Editing a nanobody against a HIRAN domain protein

The target was a HIRAN domain-containing protein from Bacillota: MEKNSFVTITGANHYYGVKPFEVGRIIKLVKEPDNEYDMDAIRAALPYIGKIGYVANSVNTVIMGTMSAGRVYNRFGDTAHAKIMFITHAGVICELMLR

The starting binder was this nanobody: QVQLVESGGGLVQAGDSLRLACAASGITFSLYNVGWFRQAPGKEREYIARIYLDGGDNYYADSVKGRYTISRDNAKNTAYLQMNSLKPEDTANYYCAAQRTDDSETPYGSPAYWGQGTQVTVSS

Predicted starting complex, target first:
Amino acid sequence: MEKNSFVTITGANHYYGVKPFEVGRIIKLVKEPDNEYDMDAIRAALPYIGKIGYVANSVNTVIMGTMSAGRVYNRFGDTAHAKIMFITHAGVICELMLR
Amino acid sequence: QVQLVESGGGLVQAGDSLRLACAASGITFSLYNVGWFRQAPGKEREYIARIYLDGGDNYYADSVKGRYTISRDNAKNTAYLQMNSLKPEDTANYYCAAQRTDDSETPYGSPAYWGQGTQVTVSS
């Protein structure tokens, strides 16, 4: 059984805010290797409405106890799913669903 | 002004090796993580390797794992990509990128710097 990995979803204010995030909801994580701003970019998305945030990748946005985008990058292929565990004012903590 | 300049590309045959270099100027290189990417015409860019500023925790894409080795020499402000057992499907323009993750707010962090690319062509 794979070790549990937690990530922080951040940047929601640029999209729909916290509204798409509900504890227990499954979201999709998608690598963006063509993102010229962040070389480790992993977007968070839902069907139809699209992008809802990004996996946090800086010391200022990664909530303690979660892994940065760079740290989780080799844990999955092009995409993965994650379950929303905690919604906080600092970010949304999700458990990476591997296997 | 920040520059990343790739070199070492060329035309080789399947099974050959090449060593790419990414020379940095205009930054304090030792504070930057370095990534290598590649893109073939008409294809999406692929993130293939990353080395952290301290030389540990290397990432490799499954498509290159075991064949490619990333390294860095901070005294020379240069990162390297050793590519062994090259295959025709490794043909692409190869880019380096450098980024800090210790300094700014979300969601994007500090912007990455990118090189112009160096072409690698592997014939069968």
């Amino acid at each position: 059984m794979e070790k549990n990995s937690f990530v922080t979803i951040t940047g929601a204010n640029h999209y729909y805010g916290v509204k798409p995030f509900e504890v227990g909801r499954i979201i999709k994580l998608v690598k963006e290797p063509d993102n010229e701003y962040d070389m480790d970019a992993i977007r968070a998305a839902l069907p139809y409405i699209g992008k809802i945030g990004y996996v946090a990748n800086s010391v200022n946005t990664v909530i303690m106890g979660t892994m940065s985008a760079g740290r989780v990058y080799n844990r999955f292929g092009d995409t993965a799913h994650a379950k929303i565990m905690f919604i906080t004012h600092a970010g949304v903590i999700c458990e990476l669903m591997l296997r | 002004q920040v520059q990343l300049v790739e070199s070492g590309g060329g035309l080789v045959q399947a099974g050959d090796s090449l060593r790419l270099a990414c020379a940095a100027s205009g930054i304090t290189f030792s504070l930057y993580n370095v990534g290598w990417f590649r893109q073939a015409p008409g294809k999406e860019r692929e993130y293939i390797a990353r080395i952290y500023l301290d030389g540990g925790d290397n990432y490799y894409a499954d498509s290159v794992k075991g064949r490619y080795t990333i390294s860095r020499d901070n005294a020379k402000n240069t990162a390297y990509l050793q590519m062994n057992s090259l295959k025709p499907e490794d043909t692409a323009n190869y880019y380096c990128a450098a980024q800090r993750t210790d300094d700014s707010e979300t969601p994007y962090g500090s912007p990455a710097y990118w090189g112009q690319g160096t072409q690698v062509t592997v014939s069968s």

Everything said here about structures and binding comes from computational prediction, not measurement. Numbering is sequential along each chain, with no antibody scheme.

The site centred on the target's loop from E36 to D40. The binder's CDR3 lay against this loop and reached a second, target N57 to N60. Its framework also met the first loop, while CDR2 faced a helix carrying target G70, R71, Y73 and N74. Each variant was made from the best design so far, the incumbent, and compared with it.

1. With A97S and Y108K, both in CDR3, there was reason to expect weaker binding. Binder A97 had only grazed target M39, but Y108 had rested against target Y37 and Y54. The variant could not be placed reliably. Trading an aromatic ring for a flexible, charged chain was the likelier cost, though neither edit was tested alone.

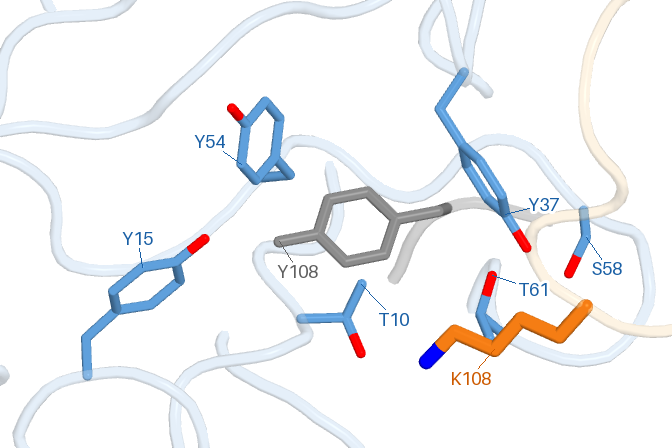
Y108K, overlaid on the earlier pose near target Y37 and Y54, with the old side chain gray, the new one orange and target residues blue. The close-ups each come from a single predicted structure, whose polar contacts are dashed; the text follows the consensus of the predictions, so the two can differ.

2. One would expect the variant carrying Y52F, Q99L, T101E and A112G to bind far more weakly, and no dependable pose emerged. Binder Q99 had hydrogen-bonded to the backbone of target Y37 and M39, which a leucine side chain cannot do. Binder Y52, T101 and A112 had also held contacts, so the blame could not be assigned.

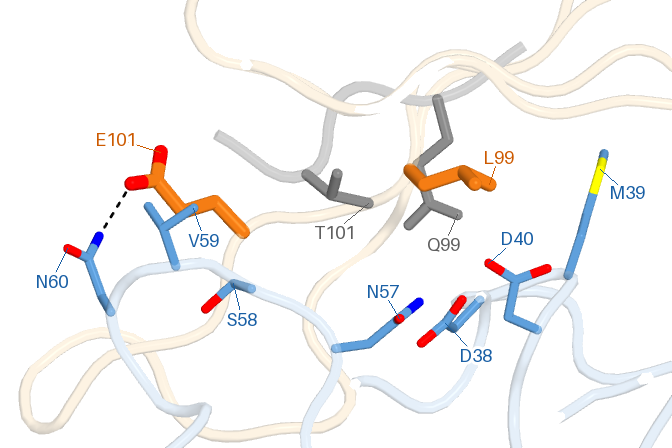
Q99L and T101E beside target D38 to D40 and N57 to N60.

3. Applied to the incumbent, P107F with Y108E strongly disfavored predicted binding. Binder P107 had sat against target T10 and G11, next to the aromatic contacts of Y108. With no trustworthy pose, I could only infer that losing proline's rigidity, tyrosine's ring, or both had unsettled CDR3.

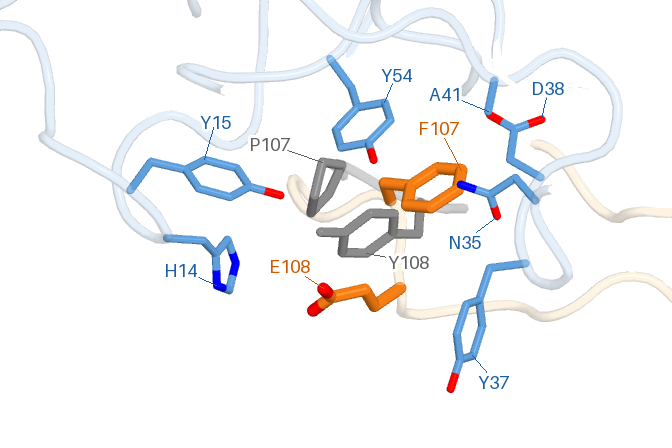
P107F and Y108E near target H14, Y15, Y37 and Y54.

4. The T106S form was predicted to grip the target about as tightly as the incumbent. Binder T106 had brushed target T61, whereas the serine's backbone hydrogen-bonded to target N60. Threonine's methyl group apparently mattered little, and the incumbent stayed.

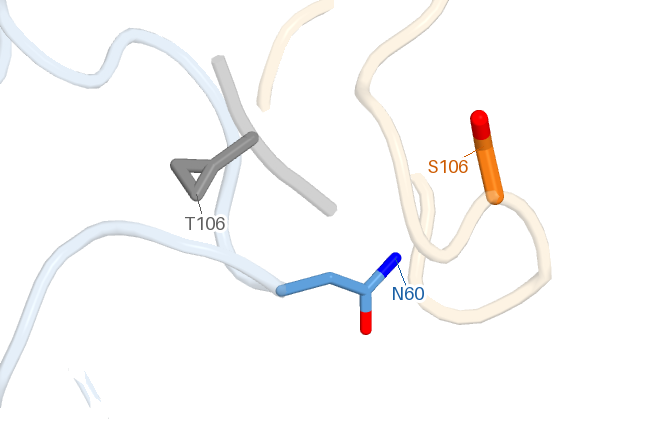
T106S beside target N60, with the old binder overlaid on the new pose.

5. Following E105L and A112L, computed affinity increased greatly. Binder position 105 remained marginal. At 112, alanine had offered a backbone hydrogen bond with target Y37; leucine made one with E36 instead and nestled against E36, Y37 and M39. That added nonpolar contact plausibly explained the gain, although the edits were not separated. Binder R45 lost its salt bridge to target E36, while binder D102 gained a backbone bond to target N60. This variant became the incumbent.

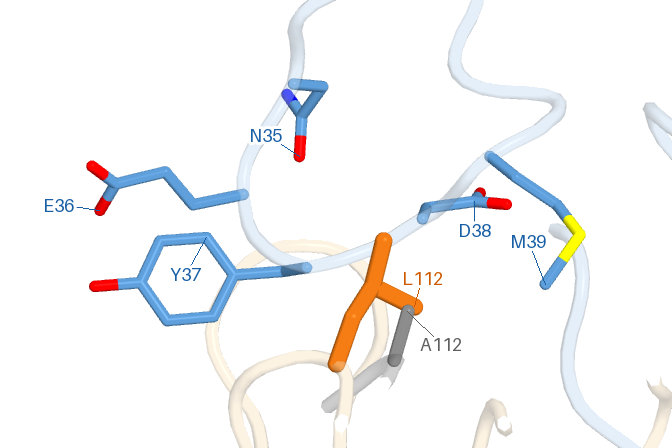
A112L against target N35 to M39.

6. There was reason to expect that Y108D with G109S weakened binding. In the new incumbent, binder Y108 lay against target H14 and Y15 and hydrogen-bonded to Y15. The short aspartate hardly reached H14, while position 109 stayed at the fringe of target Y37. Contacts gained elsewhere apparently did not make up for the ring.

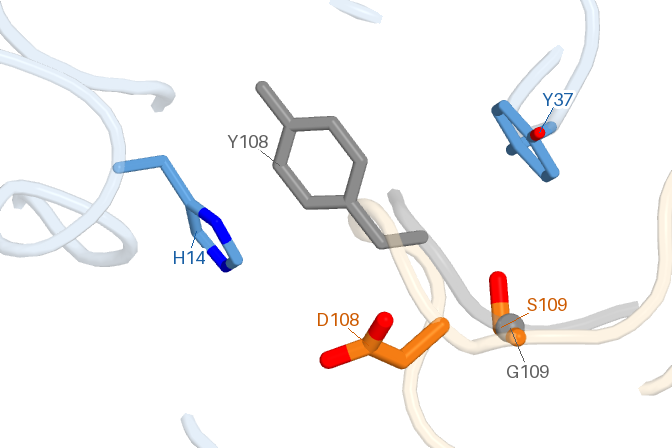
Y108D and G109S near target H14 and Y37, with the old binder overlaid on the new pose.

7. One would expect the G35L variant to bind much more weakly. This CDR1 glycine had only skimmed target M39, yet leucine left no credible pose. I inferred that the position lacked room for a large side chain.

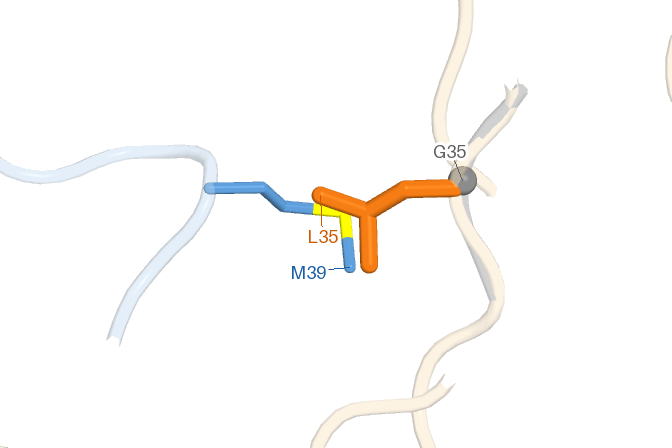
G35L near target M39, overlaid on the earlier pose.

8. Together, Y59I and Y108L heavily disfavored modelled binding, and the complex became uncertain. Binder Y59, in CDR2, had leaned on target Y73 and N74, and Y108 on target H14 and Y15. Both replacements were hydrophobic but lacked a flat ring and a hydroxyl, suggesting that greasiness alone was insufficient at one or both positions.

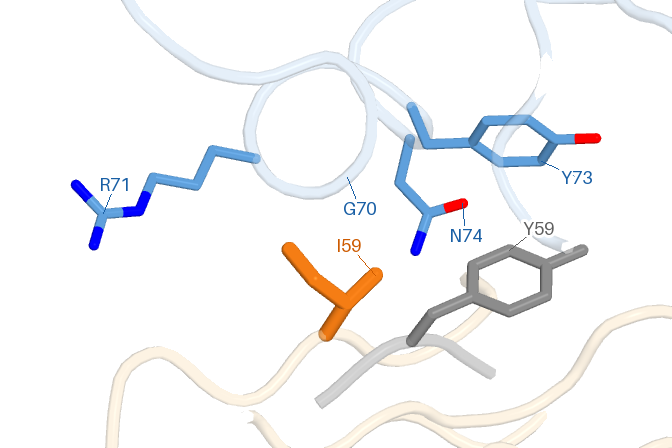
Y59I facing target G70, R71, Y73 and N74.

9. The Q99R form was expected to grip more tightly. Binder Q99 had hydrogen-bonded to target D38 and the backbone of M39. Arginine still lay along both, but formed a salt bridge with D38 and reached the backbone of target N57. Its length and positive charge seemed well suited to spanning the acidic loop and its neighbor. It became the incumbent.

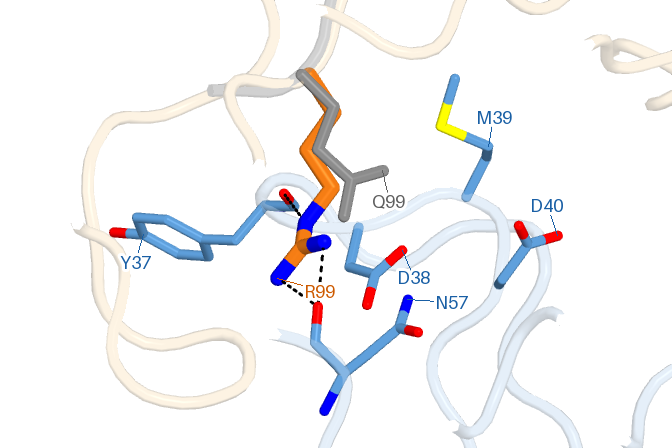
Q99R between target D38, M39 and N57.

10. Predicted affinity fell steeply following D102H and P111A. Binder H102 kept the backbone bond to target N60 and added contact with V59, and A111 still met target Y37. However, binder R99 lost its packing against target M39 and N57, and binder Y108 its bond to target Y15. The damage seemed to have spread along CDR3.

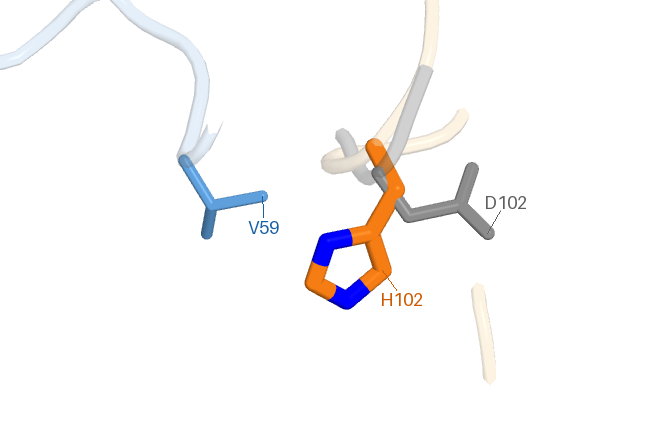
D102H beside target V59.

11. With D102H alone, there was reason to expect weaker binding. Histidine again kept the bond to target N60 and touched V59, so the contacts did not explain the loss. The drop was smaller than before, suggesting that P111A had added harm, perhaps by loosening the loop.

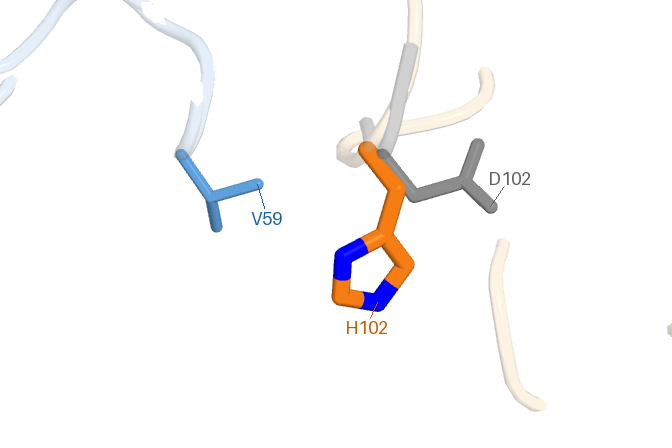
The single edit D102H beside target V59.

12. One would expect the variant with N33S, L53F, D57N and T106H to bind more tightly. Binder position 33 still grazed target M39, and neither F53 nor H106 made a lasting contact. Binder position 57 exchanged its salt bridge to target R71 for simple packing, while L112 regained contact with target M39. These changes gave no clear reason for the gain, but all four edits were carried forward.

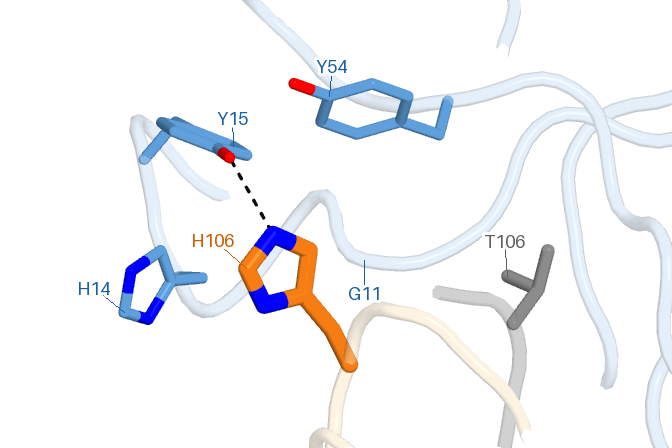
T106H near target G11, H14, Y15 and Y54, with the old binder overlaid on the new pose.

13. Applied together, N57V, D102P, S110D and L112F sharply disfavored computed binding, leaving no reliable pose. Phenylalanine may have crowded the spot that binder L112 filled against target E36, Y37 and M39. Proline could also have distorted CDR3, or aspartate been repelled by the acidic loop; these possibilities could not be separated.

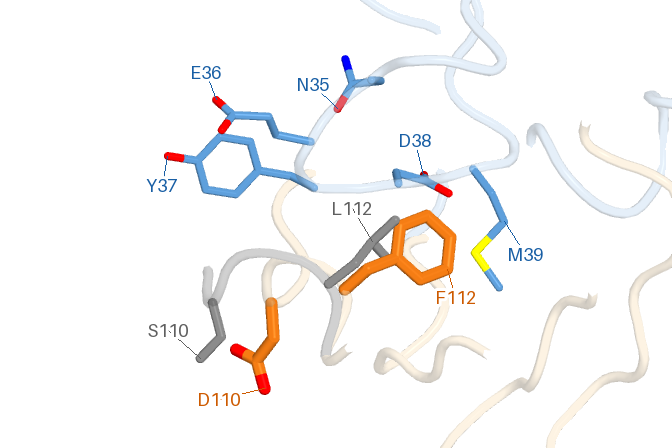
L112F and S110D near target N35 to M39, overlaid on the earlier pose.

14. The form with D54N and L112T was predicted to grip far less tightly, and its position was unresolved. Binder D54 had been just within reach of target R71, and asparagine removed its complementary charge. Threonine, shorter and more polar than leucine, probably covered target Y37 and M39 less well. Either edit could have been responsible.

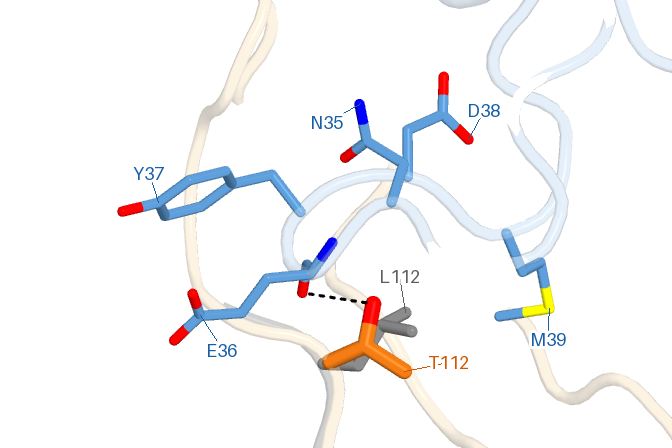
L112T beside target N35 to M39.

15. Expected affinity dropped greatly after G35F and S110R. Binder G35 and S110 had only brushed target M39 and Y37, respectively, and no convincing pose survived. A bulky ring at 35 fitted the earlier suggestion of crowding, though arginine may have contributed.

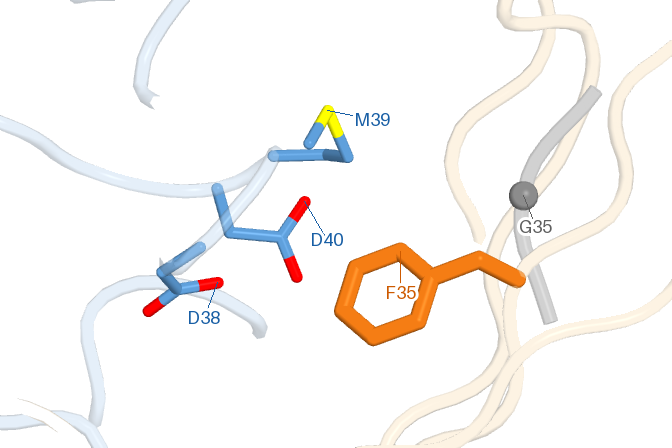
G35F near target D38, M39 and D40.

16. There was reason to expect that R99Y made binding much weaker. Binder Y99 still lay against target D38 and M39, and hydrogen-bonded to D40 and N57, but the salt bridge with D38 was gone. Beside these aspartates, neutral hydrogen bonds seemed a poor substitute for positive charge.

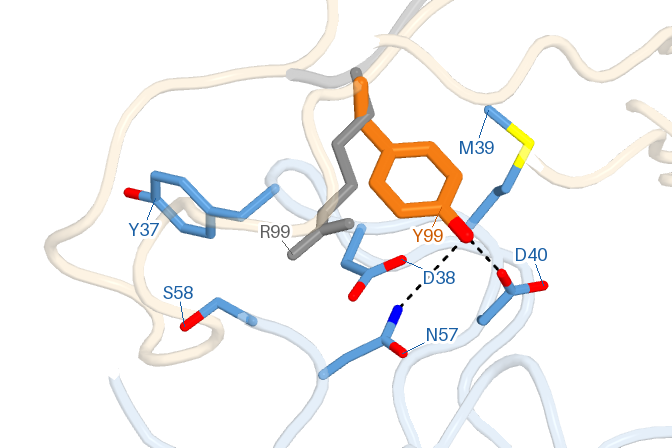
R99Y among target D38, M39, D40 and N57.

17. One would expect the G35M and D103Q variant to bind far more weakly, and it gave no dependable complex. Binder D103 had made only glancing contact with target S58. Its role was not isolated, but even flexible methionine apparently could not be accommodated at 35, near target M39.

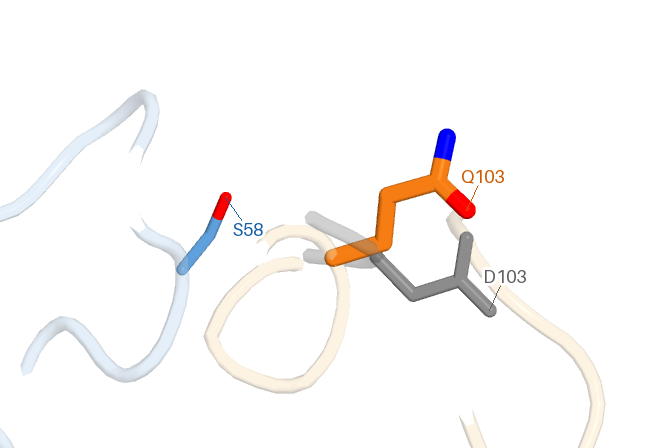
D103Q near target S58, overlaid on the earlier pose.

18. Applied to the incumbent, Y52I with N57S favored predicted binding. Binder I52 kept tyrosine's packing against target G70 and R71 but lost its hydrogen bond to S68. Binder position 57 stopped leaning on R71 and instead hydrogen-bonded to the backbone of G70. Smaller side chains may have let CDR2 settle against the helix, although neither was tested alone. Both edits were kept, despite binder L112 losing contact with target M39.

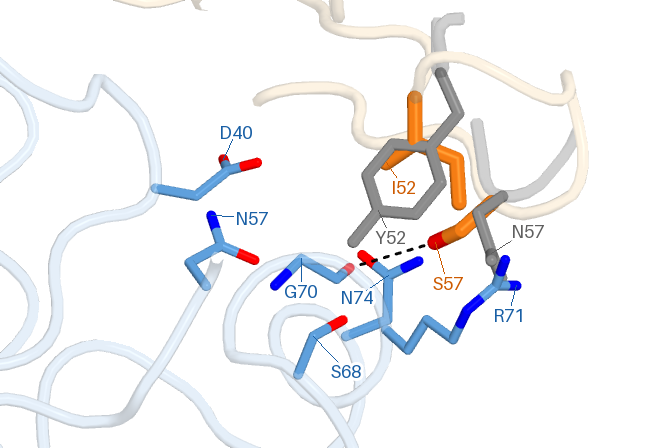
Y52I and N57S near target S68, G70 and R71.

That variant was the best overall, with a confidently modelled interface and far stronger predicted binding than the start. It carried N33S, Y52I, L53F, D57S, Q99R, E105L, T106H and A112L: QVQLVESGGGLVQAGDSLRLACAASGITFSLYSVGWFRQAPGKEREYIARIIFDGGSNYYADSVKGRYTISRDNAKNTAYLQMNSLKPEDTANYYCAARRTDDSLHPYGSPLYWGQGTQVTVSS

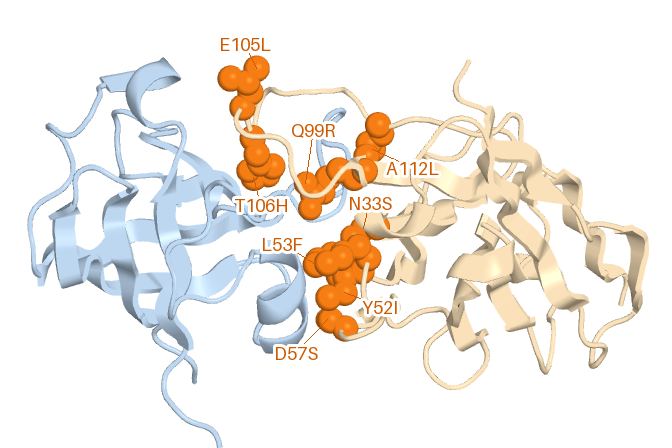
The final complex, with the target pale blue, the binder pale orange and side chains differing from the start as orange spheres.

What did this target want? At its acidic loop, the predictions favored positive charge: binder R99 paired with target D38, and binder R50 with D40. They also favored nonpolar cover, with binder L112 and P111 on target Y37, and framework F37 and Y47 on target M39. Binder residues 101 to 104 followed target S58 to N60, largely through backbone bonds, and H106 finally engaged target D38 and N57.

On the flanks, the favored designs kept tyrosines at binder 108, against target H14 and Y15, and at 59, against target Y73. Near target G70 and R71, they had compact I52 and S57, with D54 supplying a salt bridge.

The predictions argued most directly against bulk at binder 35, tyrosine at 99 and histidine at 102. Less certainly, because those edits came in groups, they discouraged replacing Y108, L112 or the prolines at 107 and 111.